Biochemist: Our target is the TipAS antibiotic-recognition domain-containing protein from Lactobacillus, in a family known for binding thiopeptide antibiotics. Its sequence is: MKNNEKQYGTEIREKYGDAKIDCSNQKFNSLSENEFSHFKELSAEILTELKNLANTTDIKQPAAKHLFDLHKEYLLTLWPKDQYSAEAHKNLAKMYICDKRFSKYYEEGTGNPEAAKTLKAIIDYYA
The starting binder, 70 residues long, is: MKKLLKEFEAVFRKVLKFAKEEKNKKLLYDSYEKFLEIEKKKGKSEEAKKIFSFYEHPMLDLIAFLEINQ

Structure prediction before any mutation:
Amino acid sequence: MKNNEKQYGTEIREKYGDAKIDCSNQKFNSLSENEFSHFKELSAEILTELKNLANTTDIKQPAAKHLFDLHKEYLLTLWPKDQYSAEAHKNLAKMYICDKRFSKYYEEGTGNPEAAKTLKAIIDYYA
Amino acid sequence: MKKLLKEFEAVFRKVLKFAKEEKNKKLLYDSYEKFLEIEKKKGKSEEAKKIFSFYEHPMLDLIAFLEINQ
Repeated sequence: MKNNEKQYGTEIREKYGDAKIDCSNQKFNSLSENEFSHFKELSAEILTELKNLANTTDIKQPAAKHLFDLHKEYLLTLWPKDQYSAEAHKNLAKMYICDKRFSKYYEEGTGNPEAAKTLKAIIDYYA
Repeated sequence: MKKLLKEFEAVFRKVLKFAKEEKNKKLLYDSYEKFLEIEKKKGKSEEAKKIFSFYEHPMLDLIAFLEINQ
């Protein structure tokens, strides 16, 4: 079974309309579909990049900066944009190693038991 | 497997919409409990476990955000 899930739709339909409520709802739903598709791509790419960086001690390499940028973009998709901060990002990364539910996701997604620690070190450095 | 994936996607789309607009803690926690119920009933295969984990993780990130910013 491949991880590319072809059953989810990526159809975007924009309709220009004058109906105040209907126009808002239609445009908002279309953005949600785009955000959902983008979110899936970011999530998969984060795991791929973290796997490639497995056990690295060189968190200054360009690939580590790229992983940080991907993870920040992922959070900006989920969190209210006005409430993102470097401190909140670092606090979340601390939870990634303190809570098994978080660590397990990264460990199993990369095949590396140190994946969450590597990600935290990268976030701490670049945030 | 298609049905399970559609159920997770539907719940997550609703959560994503609420997280951006409303900060509705009750709805987020209720949605997370629903994911846990589905996992208990249907998440036995390795494929189902991967699908469950993929959608659970961002819900945990949202829950953590609410807890961090309180």
How does it sit?

Structural biologist: Helices 1 and 3 do most of the work. On helix 1, Glu9 pairs with the target's Lys40, and Phe12 meets the target's Phe36 and Phe39. Helix 3 runs past the target's Tyr74, Trp79, Tyr96 and Phe102, ending with Ile68 against its Leu92 and Met95. Every structure and every verdict on binding here is computed, not measured. A swap is carried forward only if it is predicted to improve on the incumbent.

Biochemist: Step 1 is His57→Trp, on helix 3. His57 touches the target's Tyr96, Phe102, Tyr105 and Tyr106, with a hydrogen bond to Tyr106. What does Trp do?

Structural biologist: It is predicted to be harmful, so the start remains the incumbent. The model can't place the complex reliably, so there are no new contacts to read. Trp may simply be too large for this spot.

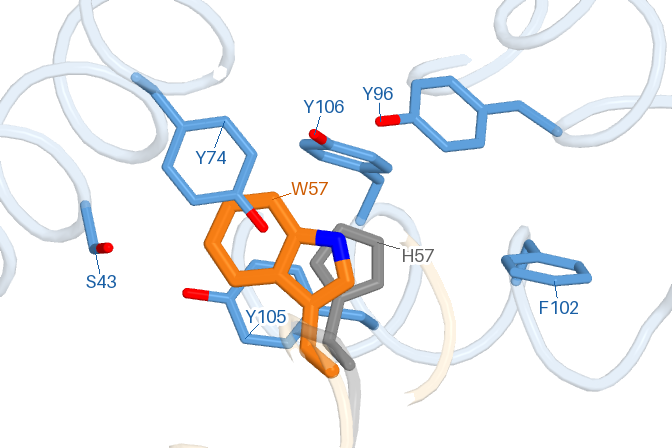
Close-up of His57→Trp, with the old side chain in gray, the new one in orange and target residues including Tyr96, Phe102, Tyr105 and Tyr106 in blue. Throughout, dashed lines are the polar contacts of just the one model drawn; a bond that most other predictions lack is treated as absent in the text.

Biochemist: Step 2 is Lys17→Arg on helix 1. Lys17 rests on the target's Phe28.

Structural biologist: This one is predicted to be harmless, with no real change, and it isn't adopted. Arg17 moves to the target's Lys27, hydrogen-bonding to its backbone, while binder Arg13 loses its salt bridge with the target's Glu33. Positive charge is kept at position 17, which may be why little changes.

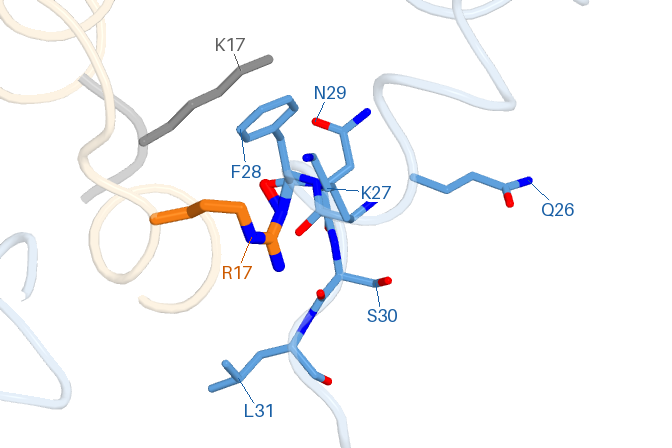
Close-up of Lys17→Arg near the target's Lys27, Phe28 and neighboring residues.

Biochemist: Step 3 pairs Leu5→Lys, on helix 1, with Lys23→Gly, on helix 2. Leu5 has no steady target contact; Lys23 touches the target's Pro80.

Structural biologist: Together they are predicted to be harmless, and the incumbent stays. Lys5 now sits near the target's Lys40, a like charge, and Gly23 touches nothing steadily. Perhaps neither position contributes much in this pose, though the pair can't be separated.

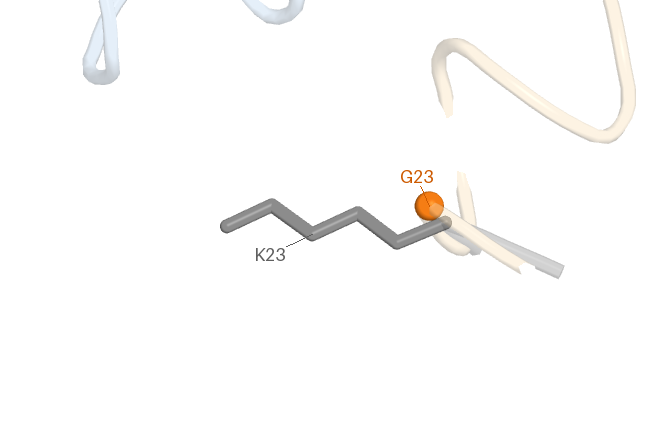
Close-up of Lys23→Gly, the old binder laid onto the new pose, with no target residue close enough to be drawn.

Biochemist: Step 4 is Phe65→Gly on helix 3. Phe65 lies against the target's Trp79, Pro80 and Gln83, so this removes a whole aromatic ring.

Structural biologist: Yet the swap is predicted to be helpful, and Gly65 joins the incumbent. Only light contact with Trp79 and Gln83 remains, but binder Asn69 gains a hydrogen bond to the backbone of the target's Gln83. Losing the bulk may let the helix end settle better.

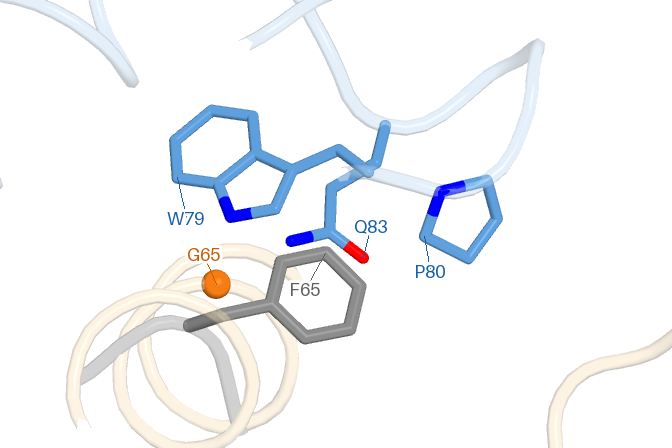
Close-up of Phe65→Gly beside the target's Trp79, Pro80 and Gln83.

Biochemist: Step 5 is Phe54→Trp, at the start of helix 3. Phe54 touches the target's Lys40 and Ser43.

Structural biologist: Harmless is the prediction: about level with the incumbent, which stays. Trp54 keeps Lys40 but loses Ser43. Either aromatic side chain seems able to cover that lysine.

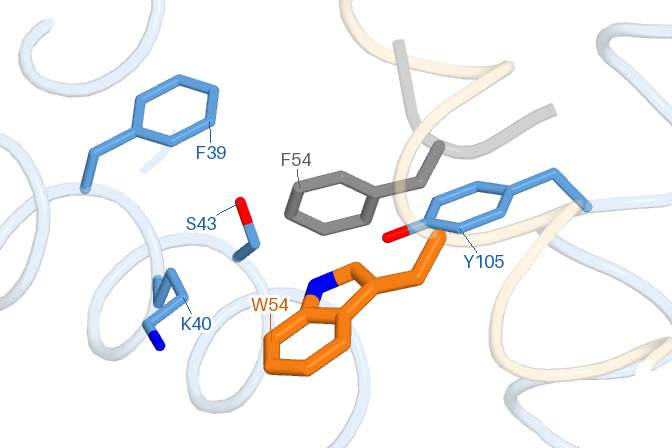
Close-up of Phe54→Trp near the target's Phe39, Lys40, Ser43 and Tyr105.

Biochemist: Step 6 combines Lys34→Glu on helix 2 with His57→Ile and Leu62→Val on helix 3. Lys34 has no steady contact, His57 has its tyrosine-rich surroundings, and Leu62 touches the target's Leu78 and Trp79.

Structural biologist: The trio is predicted to be helpful and is carried forward. Ile57 keeps Phe102 and Tyr105 but gives up Tyr96 and Tyr106; Val62 keeps only Leu78; Glu34 still touches nothing steadily. Binder Tyr32 gains a hydrogen bond to the target's Arg101, while Lys23 leaves Pro80. A greasy Ile may suit Phe102, but no single swap can claim the gain.

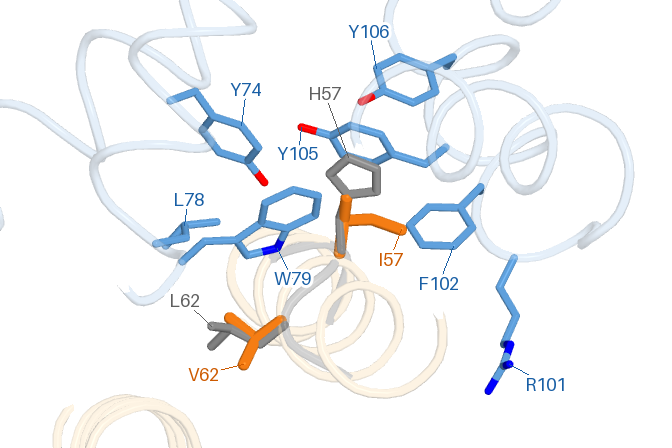
Close-up of His57→Ile and Leu62→Val near the target's Leu78, Trp79, Phe102 and Tyr105.

Biochemist: Step 7 is Val62→Trp. Val62 touches the target's Leu78.

Structural biologist: That is predicted to be harmful, and Val62 stays. Trp62 reaches the target's Trp79 and Pro80 instead, and binder Leu16 loses its contact with Leu78. The likely problem is size.

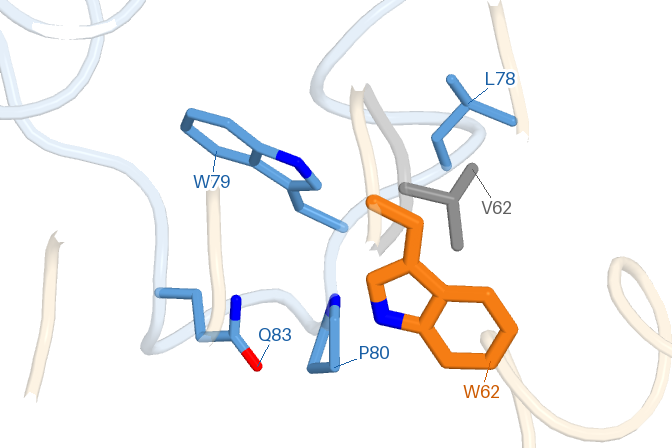
Close-up of Val62→Trp, the old binder laid onto the new pose, with the target's Leu78, Trp79, Pro80 and Gln83.

Biochemist: Step 8 is Gly65→Phe, restoring the original residue in the changed background. Gly65 makes only light contact with the target's Trp79 and Gln83.

Structural biologist: Phe is predicted to be harmful here, so Gly65 stays. The ring again covers Trp79 and Gln83, and Asp61 gains contact with the target's Leu75, but Asn69 loses its hydrogen bond to Gln83's backbone. As in step 4, the bulk seems to cost more than its contacts return.

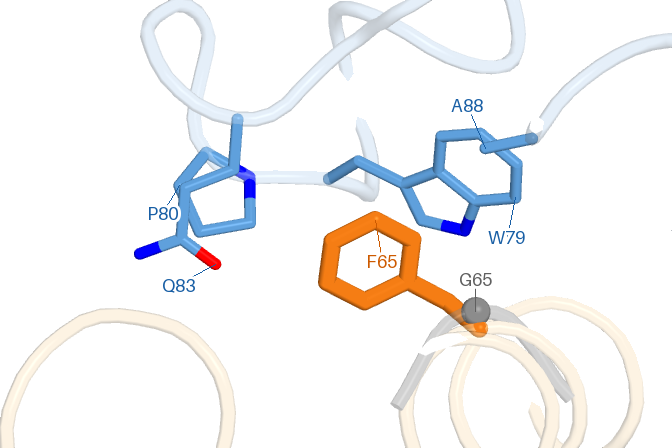
Close-up of Gly65→Phe near the target's Trp79, Pro80, Gln83 and Ala88.

Biochemist: Step 9 joins Leu16→Val, Ile57→Phe and Asp61→Ala. Leu16 touches the target's Leu31 and Leu78; Ile57 touches Phe102 and Tyr105; Asp61 hydrogen-bonds to the target's Tyr74 and Tyr96, and its backbone bonds to Trp79.

Structural biologist: As a set they are predicted to be harmful and are dropped. Phe57 gains Tyr74, Tyr96 and Tyr106, and Val16 keeps only Leu31. Ala61 retains just the backbone bond. Losing both tyrosine bonds is a plausible cause, though the set doesn't isolate it.

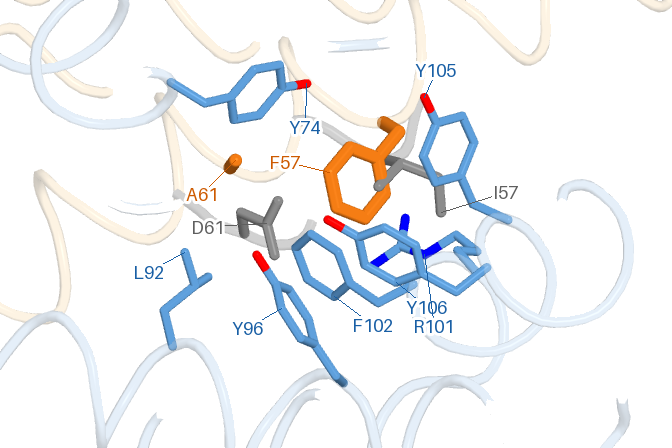
Close-up of Ile57→Phe and Asp61→Ala near the target's Tyr74, Tyr96, Phe102 and Tyr105.

Biochemist: Step 10 is Lys14→Glu, Tyr32→Phe and Ile57→His. Lys14 has no steady contact, Tyr32 hydrogen-bonds to the target's Arg101, and Ile57 touches Phe102 and Tyr105.

Structural biologist: The prediction is harmful, and the incumbent holds. Glu14 forms a salt bridge with the target's Arg13, and His57 recovers Tyr96 and Tyr106, including the Tyr106 hydrogen bond. But Phe32, lacking a hydroxyl, loses Arg101, and as the pose shifts Phe54 leaves Phe39 and Lys40. Those losses may outweigh the gains; the swaps can't be judged singly.

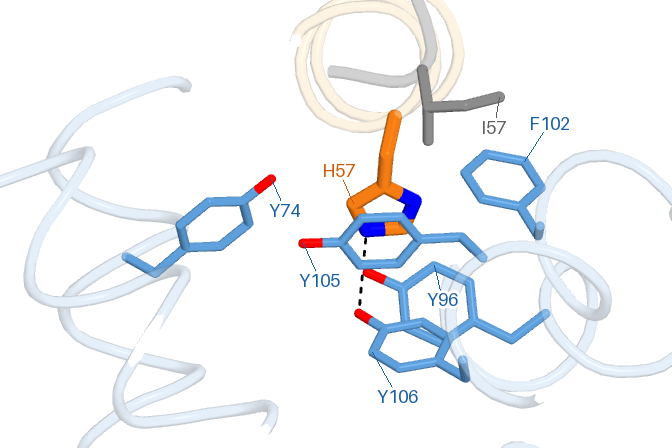
Close-up of Ile57→His, the old binder laid onto the new pose, with the target's Tyr74, Tyr96, Phe102, Tyr105 and Tyr106.

Biochemist: Step 11 is Asn24→Leu on helix 2 and Leu66→Ile on helix 3. Asn24 has no steady contact; Leu66 just grazes the target's Gln83.

Structural biologist: This pair is predicted to be helpful, and both swaps are kept. Leu24 now meets the target's Leu78, and Ile66 still only grazes Gln83. The pose shifts: Leu27 reaches Phe36 and Phe39, Glu21 reaches Pro80, and helix 1's Glu9 and Phe12 let go of Phe36. More greasy contact from helix 2 may be the reason.

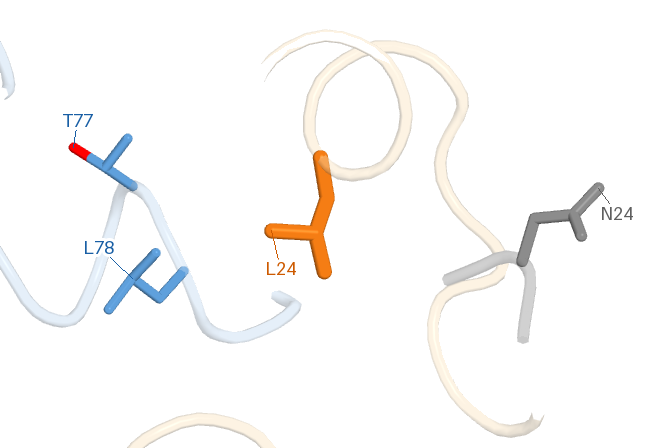
Close-up of Asn24→Leu, the old binder laid onto the new pose, with the target's Thr77 and Leu78.

Biochemist: Step 12 is Lys26→Ser on helix 2. Lys26 has no steady target contact.

Structural biologist: Even so, it is predicted to be harmful, and Lys26 stays. Ser26 touches nothing steadily either, but the pose shifts: Leu24 loses Leu78, Leu27 loses Phe36, and Glu9 and Phe12 return to Phe36. The position's own contacts don't explain why.

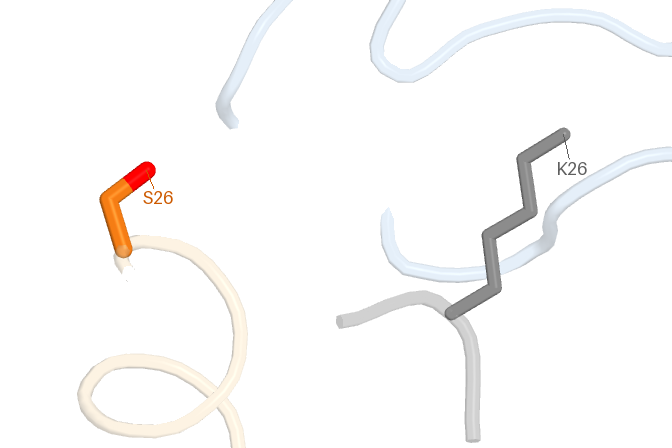
Close-up of Lys26→Ser, the old binder laid onto the new pose, with no target residue close enough to be drawn.

Biochemist: Step 13 is Ile57→Leu with Asp61→Glu. Ile57 touches the target's Phe102 and Tyr105; Asp61 still hydrogen-bonds to Tyr74 and Tyr96. Both swaps look conservative.

Structural biologist: They are nonetheless predicted to be harmful together, and neither is kept. Leu57 holds the same two residues. Glu61 keeps the bond to Tyr96 but loses the one to Tyr74, and Leu27 loses Phe36. The longer acid may fit the two tyrosines less well.

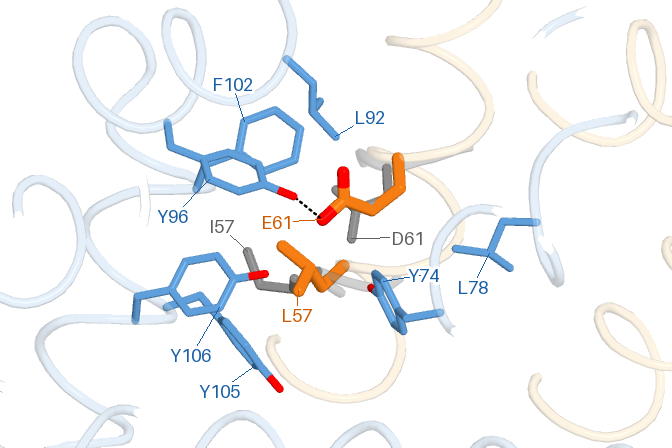
Close-up of Ile57→Leu and Asp61→Glu near the target's Tyr74, Leu78, Tyr96 and Phe102.

Biochemist: Step 14 is Glu9→Ile with Asp61→Tyr. Glu9 now has no steady contact, and Asp61 has its two tyrosine partners.

Structural biologist: This pair is predicted to be severely harmful, far below the incumbent, which stays. Ile9 touches nothing steadily. Tyr61 hydrogen-bonds to the target's His71 and Tyr106 instead, the pose shifts, and Glu34 loses Lys40. Replacing a small acid with a bulky ring is the likelier trouble, though the swaps came together.

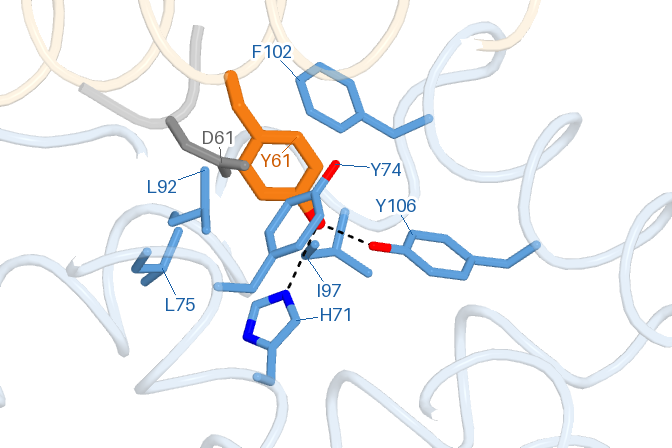
Close-up of Asp61→Tyr near the target's His71, Tyr74, Leu75, Phe102 and Tyr106.

Biochemist: Step 15 is Ile66→His on helix 3. Ile66 only grazes the target's Gln83.

Structural biologist: It is predicted to be helpful, and His66 is carried forward. His66 grazes Gln83 just as lightly, the pose shifts, and Glu21 loses Pro80. The contacts don't account for the gain.

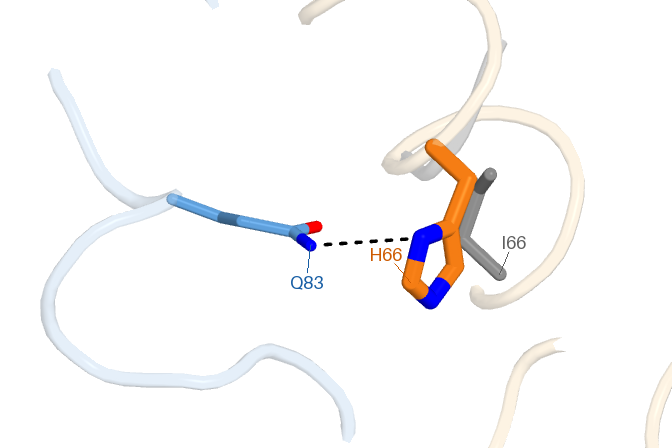
Close-up of Ile66→His beside the target's Gln83.

Biochemist: Step 16 is Ile57→His with Pro58→Gln. Ile57 touches the target's Phe102 and Tyr105; Pro58 touches Phe39 and Leu78.

Structural biologist: The two are predicted to be harmless, level with the incumbent, and aren't adopted. His57 regains Tyr96 and Tyr106, and Gln58 hydrogen-bonds to the target's Ser43, but Glu34 loses Phe36 and Lys40. Gains and losses may roughly cancel.

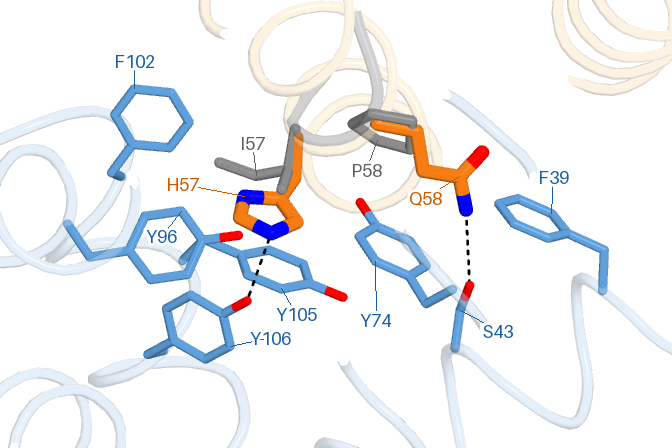
Close-up of Ile57→His and Pro58→Gln near the target's Phe39, Ser43, Tyr96, Phe102 and Tyr106.

Biochemist: So which design ends up best?

Structural biologist: The one from step 15, predicted to bind far better than the start. It carries Leu24, Glu34, Ile57, Val62, Gly65 and His66: MKKLLKEFEAVFRKVLKFAKEEKLKKLLYDSYEEFLEIEKKKGKSEEAKKIFSFYEIPMLDVIAGHEINQ

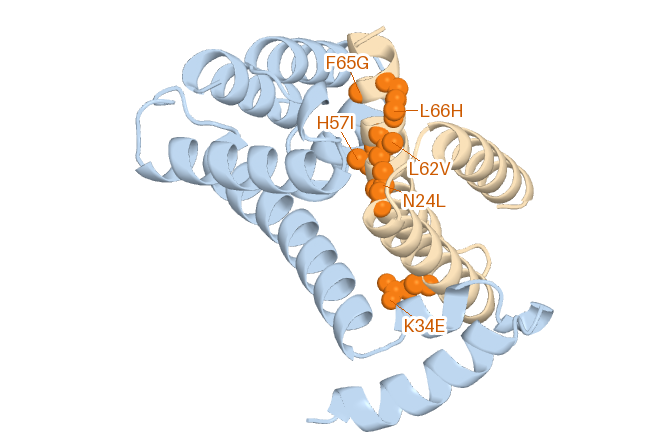
The whole final complex, target in pale blue and binder in pale orange, with the side chains that differ from the start as orange spheres.

Biochemist: What does this target want from a binder?

Structural biologist: The predictions favor a short acid at position 61, facing the target's Tyr74 and Tyr96. Ala, Glu and Tyr there all came in harmful sets, though always with other swaps. At 57, near Phe102 and Tyr105, they favor Ile; His is tolerated in one pairing, and Trp alone is harmful. Keep 62 modest in size, with Val against Leu78, and 65 minimal: Gly beat Phe in both directions.

On helix 2, they favor greasy Leu24 and Leu27 against Leu78 and Phe39, with acidic Glu34 facing Lys40, though Leu24 and Glu34 arrived alongside other swaps. Position 54 accepts Phe or Trp over Lys40. Avoid large rings at 57, 62 and 65, and don't assume a residue without contacts is free to change: Lys26 wasn't.